Researcher: What is the target?

Modeller: It is a DUF1573 domain-containing protein from a Flavobacteriales bacterium, possibly just one domain of it.

Researcher: The target sequence is: MRKTFGFIAVLLLVISSCKMTNRNESSVSADMVTSRTTIAFEEDVFDFGEMTQGDQVSFEFEFINTGDSPLLILDVKPSCGCTISDDWPDHPIEPGEGGIIPVTFNSEGKKGHQSKSITLVANTTPRTTVLTIQGDVIAPGSNE

The starting binder, a nanobody, is: EVQLVESGGGLVQAGGSLRLSCVASGIDLDDNIMAWYRQPPGNERDWVATIYGSRKLYADSVKGRFTVSRDNAKNTLYLQMNSLEPEDTATYYCWDFDDEIWGQGTLVTVSS

Backbone model:
Amino acid sequence: MRKTFGFIAVLLLVISSCKMTNRNESSVSADMVTSRTTIAFEEDVFDFGEMTQGDQVSFEFEFINTGDSPLLILDVKPSCGCTISDDWPDHPIEPGEGGIIPVTFNSEGKKGHQSKSITLVANTTPRTTVLTIQGDVIAPGSNE
Amino acid sequence: EVQLVESGGGLVQAGGSLRLSCVASGIDLDDNIMAWYRQPPGNERDWVATIYGSRKLYADSVKGRFTVSRDNAKNTLYLQMNSLEPEDTATYYCWDFDDEIWGQGTLVTVSS
């Protein structure tokens, strides 16, 4: 990992020191590269602002595999009122690559402030990631 | 004490089949994310298969030949390996994502 003596080598050392491993633990970390990775979302909260009851809103949560192992998305569980399309990735995603989690919120039968969770399960640390769709639903005829 | 113990490895001819077992103790495997990895001689560990609930994912090199499964009553993870090839020769490891525990491995040798 020290092929270049440039800025990259220094960054790798900083990452290693930020791991905050105790004294003799550096020797055992080879097992850490095997199965877990990390995921980062561009946005993990989507605020749709206001919508009229009965309308739908869709959003694509974009993510990147930020770790060193292939990313396996195992489940995407919406809360009531949200629909997950089948377009979320069903294959391993290589380090540095990304994808989307497309979500639709249906406001029928809802009113007022809404905050809906989508739980992603993957081979990540932690294994669950919570995405949020939120905003206000305005009921038709509320001006009477 | 949490332990994972693999078994079922051995010598088999190409085209043959083996079933590996991984017995867990000290934990329940129920909703854990479980995986099989393998380490060919002189190489790093490679991902083979993962199971979570009813979801099963496989490396491209084993799709259609290997099947991962779980028997919660026996607290055991399985890997059924069919149509074995010499390139499948490796030590096979069971991995528990949630507890971050490896087994000690079981050696599979596929002869041509």

With both chains numbered sequentially, not by an antibody scheme, where is the site?

Modeller: It takes in the target's strand residues I73 to D75, K77, V121 and A122, with loop residues including R36, L72, W88 to P92, N123 and R127. Every structure and outcome here is predicted, and none rests on a binding measurement.

Researcher: Start in the binder's CDR3. Is the D98→P mutant predicted to bind worse than the starting design?

Modeller: Yes, it is predicted to be worse. Proline removes a negative charge and restricts the backbone, but neither the start nor this mutant has a reliable placement on the target, so I can't point to a lost contact.

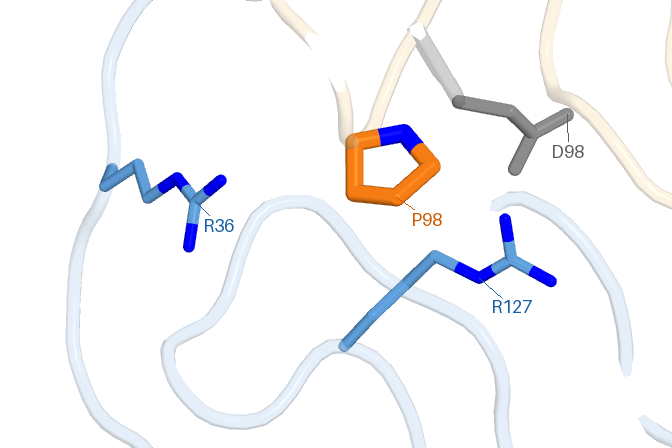
The binder's D98→P change near target R36 and R127, with the old side chain gray, the new one orange and target residues blue. The close-ups each come from a single predicted structure, whose polar contacts are dashed; the text counts only contacts that most of the models share.

Researcher: Would I33→K, in CDR1, strengthen the modelled grip?

Modeller: No, it weakens the modelled grip. A branched hydrophobic side chain becomes a long, charged one. With both placements uncertain, contacts offer no explanation.

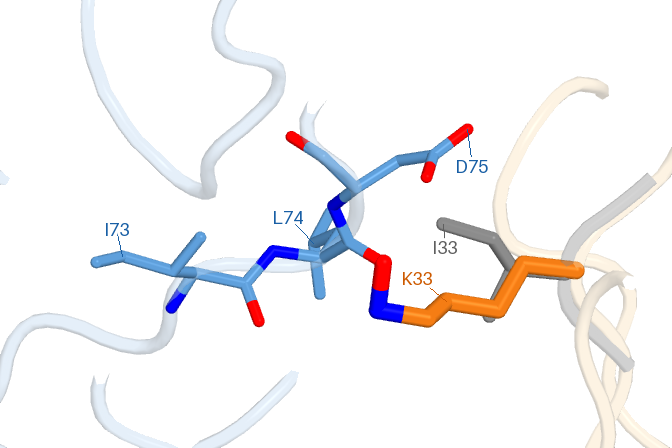
I33→K near target I73, L74 and D75, with the old binder laid onto the new pose.

Researcher: Tell me whether L57→K, in CDR2, gains or loses predicted affinity.

Modeller: It loses predicted affinity. This also trades a hydrophobic group for a positive charge, and again there is no trustworthy interface to inspect.

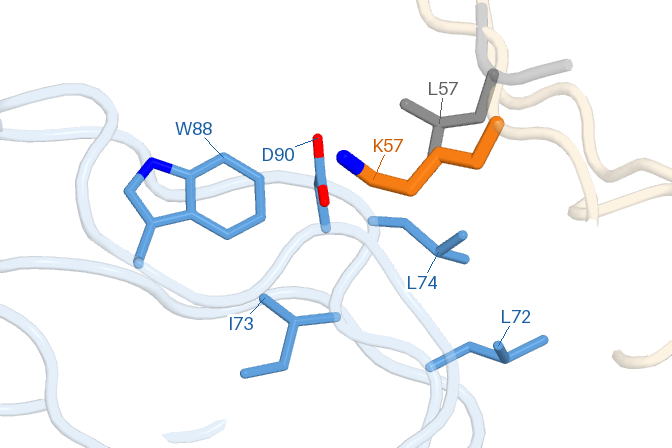
L57→K near target L72, L74, W88 and D90.

Researcher: Does Y52→I, also in CDR2, compromise predicted binding?

Modeller: Yes, the prediction is poorer. Isoleucine gives up both the aromatic ring and the hydroxyl, though without a settled pose on either side I can't say which matters.

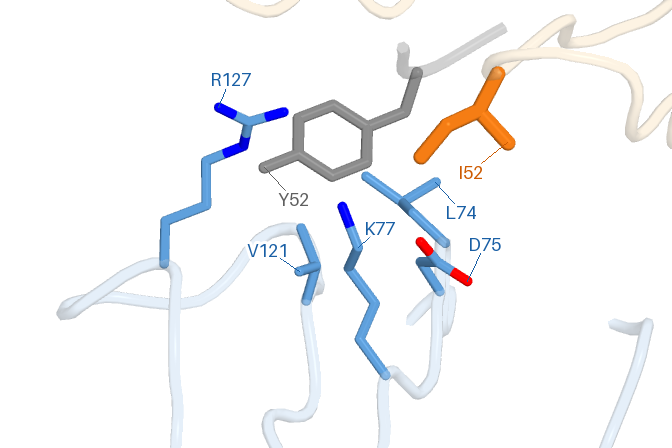
Y52→I near target L74, D75, K77, V121 and R127.

Researcher: Does I33→L sacrifice expected binding strength?

Modeller: Yes, expected strength falls. Leucine is just as large and similarly hydrophobic, with its branch one carbon further out. Shape may therefore matter, but the placement remains unresolved.

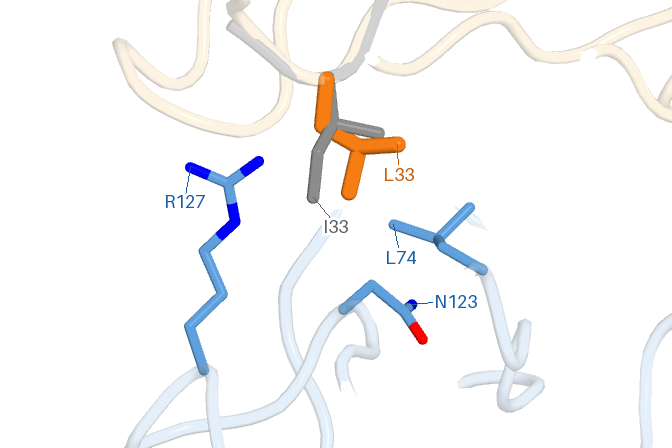
I33→L near target L74, N123 and R127, with the old binder laid onto the new pose.

Researcher: Is the I33→M mutant worse in the predictions?

Modeller: Yes, it is worse, and still has no dependable pose. Lysine, leucine and methionine all lack isoleucine's branch next to the backbone, so that compact shape may be what this position prefers. The start remains the running best.

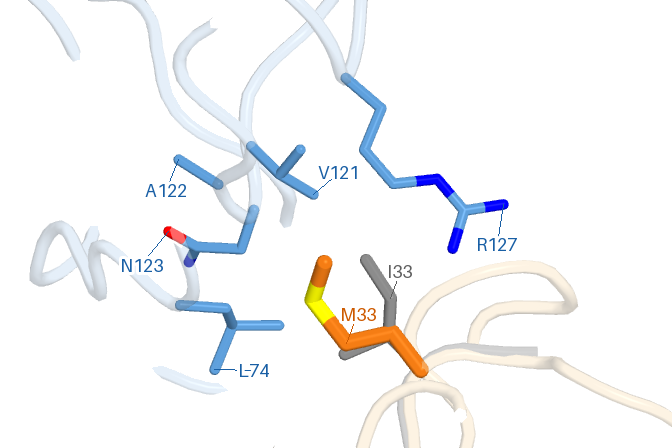
I33→M near target L74, V121, N123 and R127, with the old binder laid onto the new pose.

Researcher: Would R55→N, in CDR2, strengthen the computed grip?

Modeller: Yes, it strengthens computed binding, and the mutant becomes the running best. With arginine there was no credible pose. Now there is one, in which binder N55 hydrogen-bonds to target D75 and the backbone of target L74. A short amide is well suited to pairing with an exposed strand backbone, which plausibly helps locate the loop.

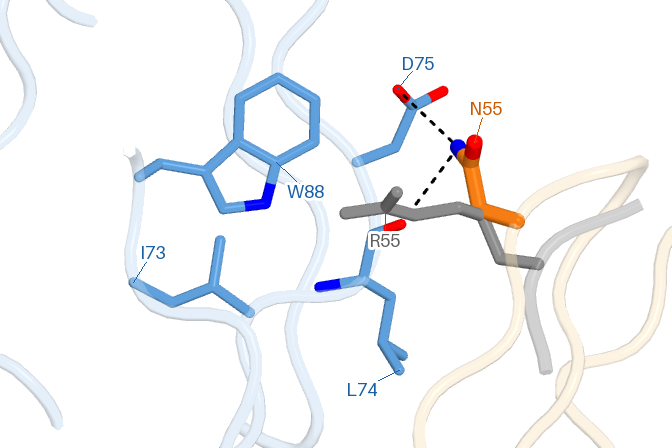
R55→N near target I73, L74, D75 and W88.

Researcher: With N55 carried forward, tell me whether Y52→F gains or loses predicted affinity.

Modeller: It loses predicted affinity. In the running best, binder Y52 rests against target L74, D75, V121 and R127, and hydrogen-bonds to R127. Phenylalanine keeps the ring, yet the pose becomes uncertain. Since only the hydroxyl is removed, I infer that its hydrogen bonding matters.

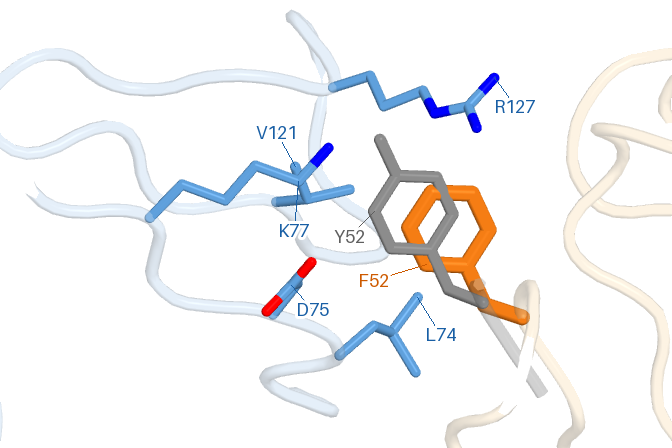
Y52→F near target L74, D75, K77, V121 and R127.

Researcher: Does N55→Q compromise modelled binding relative to the running best?

Modeller: Yes, modelled binding suffers. The bonds to target L74 and D75 give way to an unresolved placement. Glutamine carries the same amide one carbon further out, perhaps too far to reproduce asparagine's geometry.

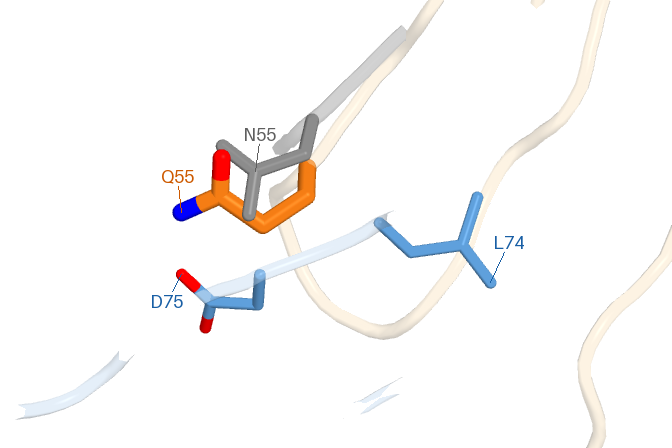
N55→Q near target L74 and D75.

Researcher: Does D98→E sacrifice predicted strength?

Modeller: Yes, a great deal of predicted strength is lost. Binder D98 forms a salt bridge with target R127, whereas the glutamate mutant has no convincing pose. The charge is unchanged, so the position of the carboxylate probably matters too.

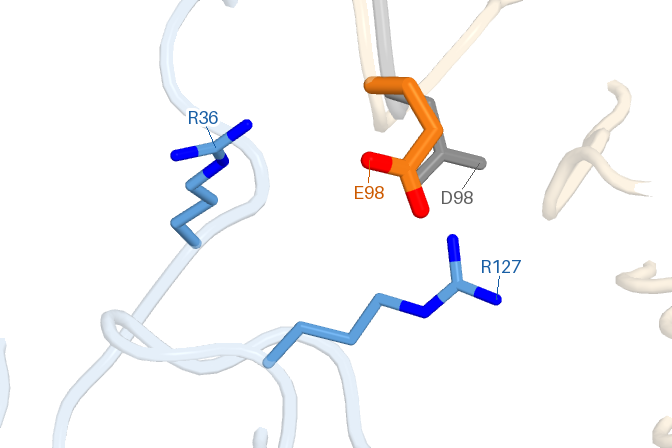
D98→E near target R36 and R127, with the mutant laid onto the earlier design's pose.

Researcher: Is the Y52→Q mutant expected to bind worse than the running best?

Modeller: Yes, it is expected to be far worse, and its placement is unreliable. Glutamine can hydrogen-bond, but has no broad ring to cover target L74 and V121. Taken with the isoleucine and phenylalanine mutants, this suggests the site wants both ring and hydroxyl.

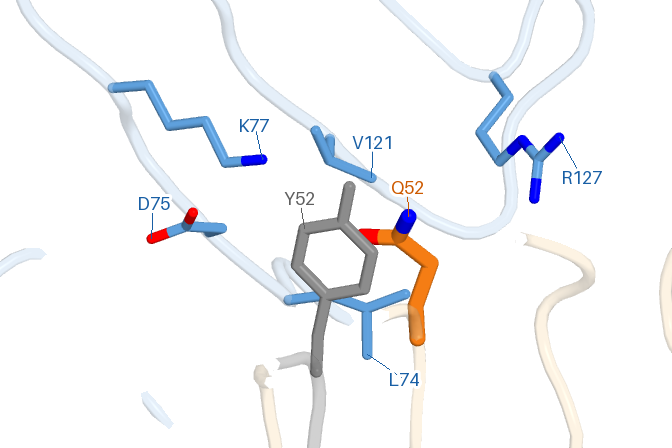
Y52→Q near target L74, D75, K77, V121 and R127.

Researcher: Would F97→S, in CDR3, strengthen the modelled grip?

Modeller: No, it greatly weakens the modelled grip. Binder F97 lies against target N123, and there is a backbone hydrogen bond with target R36. Serine leaves no well-defined pose. It could in principle keep a backbone bond, so the likelier loss is the bulky ring, which may also brace the loop.

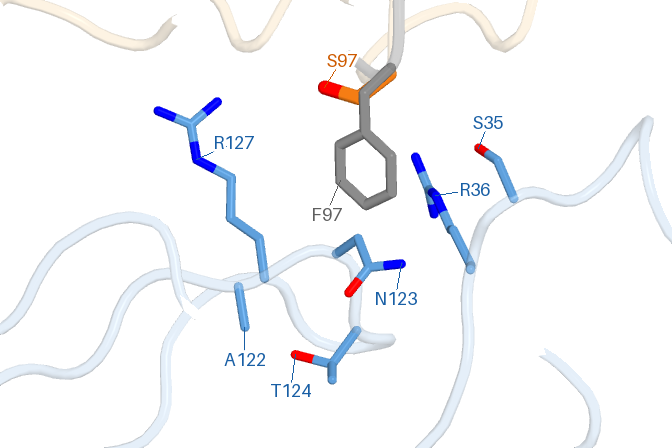
F97→S near target R36, N123 and R127, with the mutant laid onto the earlier design's pose.

Researcher: Tell me whether L57→M gains or loses predicted affinity.

Modeller: It gains predicted affinity and becomes the running best. Binder L57 touches target L74 and D90. Methionine keeps D90 and exchanges L74 for L72, H91 and P92. Its flexible, unbranched chain seems to follow that target loop more closely. Lysine is flexible too but fared poorly in the starting design, so being uncharged may help.

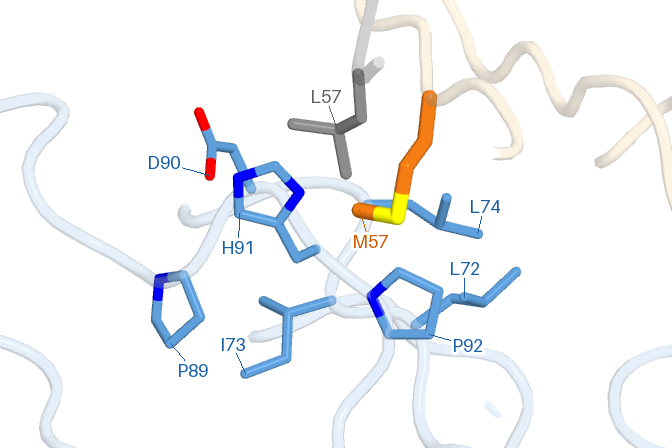
L57→M near target L72, L74, D90, H91 and P92.

Researcher: With N55 and M57 in place, does D98→Q compromise computed binding?

Modeller: Yes, it compromises computed binding severely. Binder D98 both nestles against target R127 and forms the salt bridge. Neutral glutamine cannot make that charge pair, and the pose becomes doubtful. With proline and glutamate also faring badly, a short acidic side chain looks like the best fit.

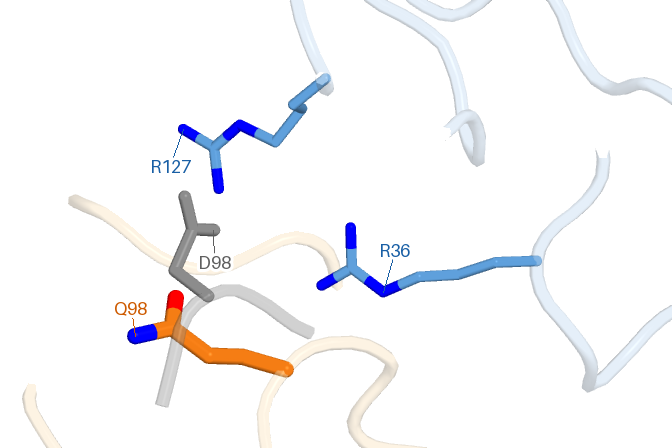
D98→Q near target R36 and R127.

Researcher: Does N32→D, in CDR1, sacrifice expected strength?

Modeller: No, expected strength improves, and this is the new running best. Binder residue 32 only grazes target R127 before and after, so its own contacts don't explain the gain. Elsewhere, binder E100 comes into contact with target R36. Extra negative charge near the target's arginines might help, or the loops might shift slightly, but both are inferences.

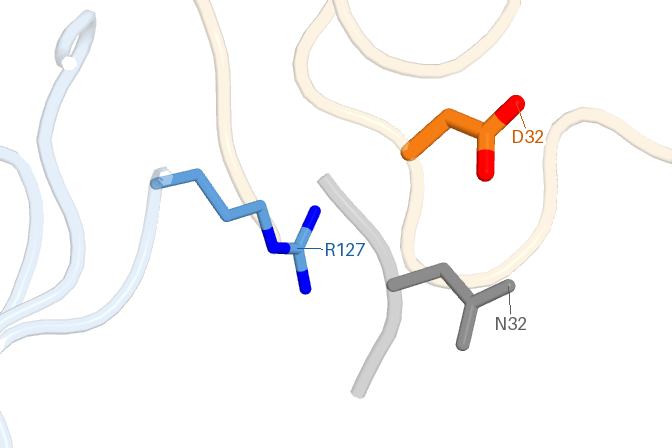
N32→D near target R127.

Researcher: Keeping D32 as well, is the T50→D mutant, in CDR2, predicted to be worse?

Modeller: Yes, it is predicted to be far worse. Binder T50 sits against target L72 and L74, and with aspartate no clear pose emerges. Threonine offers those leucines a methyl group, whereas a carboxylate would probably shed water there without finding a partner. Added negative charge evidently doesn't suit every position.

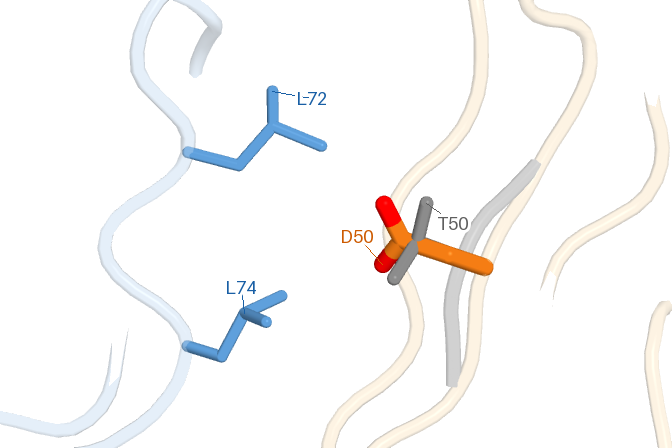
T50→D near target L72 and L74, with the mutant laid onto the earlier design's pose.

Researcher: Would N55→K strengthen the modelled grip?

Modeller: No, modelled binding stays roughly where it was, so the running best keeps N55. Lysine replaces the hydrogen bonds to target L74 and D75 with packing against L74 and D90, while binder M57 loses touch with target P92. Those bonds therefore look replaceable. Neither length nor positive charge alone explains why arginine and glutamine did worse, and those comparisons involved earlier versions of the binder.

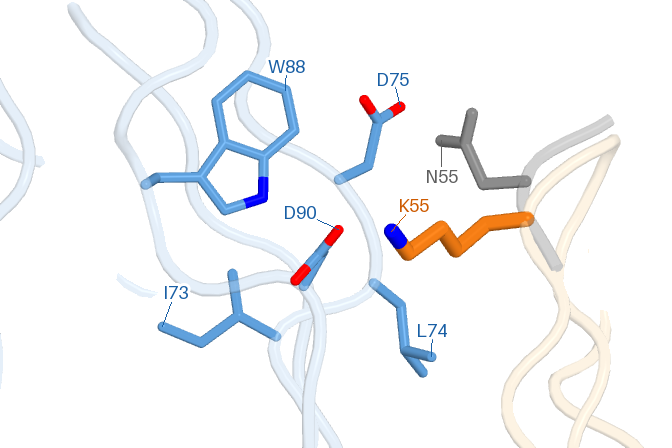
N55→K near target L74, D75, W88 and D90.

Researcher: Which design is best overall?

Modeller: The one combining R55→N, L57→M and N32→D. It is predicted to bind far better than the start, although confidence in its interface is only moderate.

Its sequence is: EVQLVESGGGLVQAGGSLRLSCVASGIDLDDDIMAWYRQPPGNERDWVATIYGSNKMYADSVKGRFTVSRDNAKNTLYLQMNSLEPEDTATYYCWDFDDEIWGQGTLVTVSS

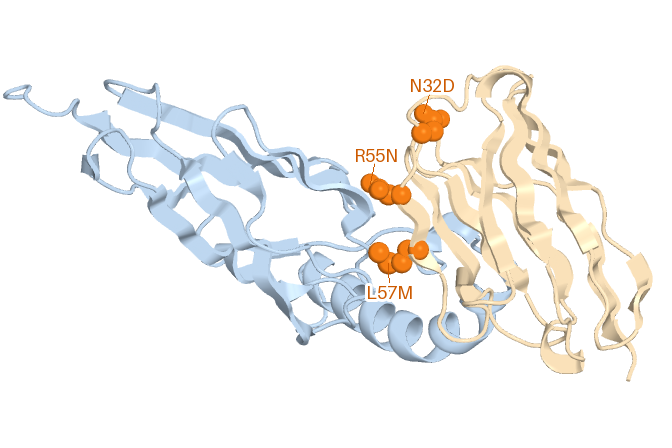
The whole final complex, with the target pale blue, the binder pale orange and side chains that differ from the start shown as orange spheres.

Researcher: So what does this target want from a binder?

Modeller: The predictions favor a close, uncharged cover for the target's L72, L74, V121 and P92. Binder I33 meets L74 and V121, T50 meets both leucines, and M57 runs along L72 and the D90 to P92 loop. Tyrosine is favored at 52, where it lies over L74 and V121 and, in the final model, hydrogen-bonds to target K77 and R127. At 55, asparagine suits the neighbouring strand, with lysine about as good.

They also favor acidic partners for the target's arginines. Binder D31 and D98 form salt bridges with R127, and binder E100 with R36, beside the bulky F97. Aspartate is preferred at 32 despite little direct contact. In the framework, binder R45 touches target V33, and W47 touches L72 and P92, but these two, like D31 and E100, were never varied.

The predictions argue most strongly against an acid at 50, serine at 97, glutamine at 52, and any lengthening of D98, with or without its charge. Even mild swaps such as I33→L, Y52→F and N55→Q lose predicted affinity, so matching a side chain's general chemistry appears insufficient unless its shape and bonding groups also fit.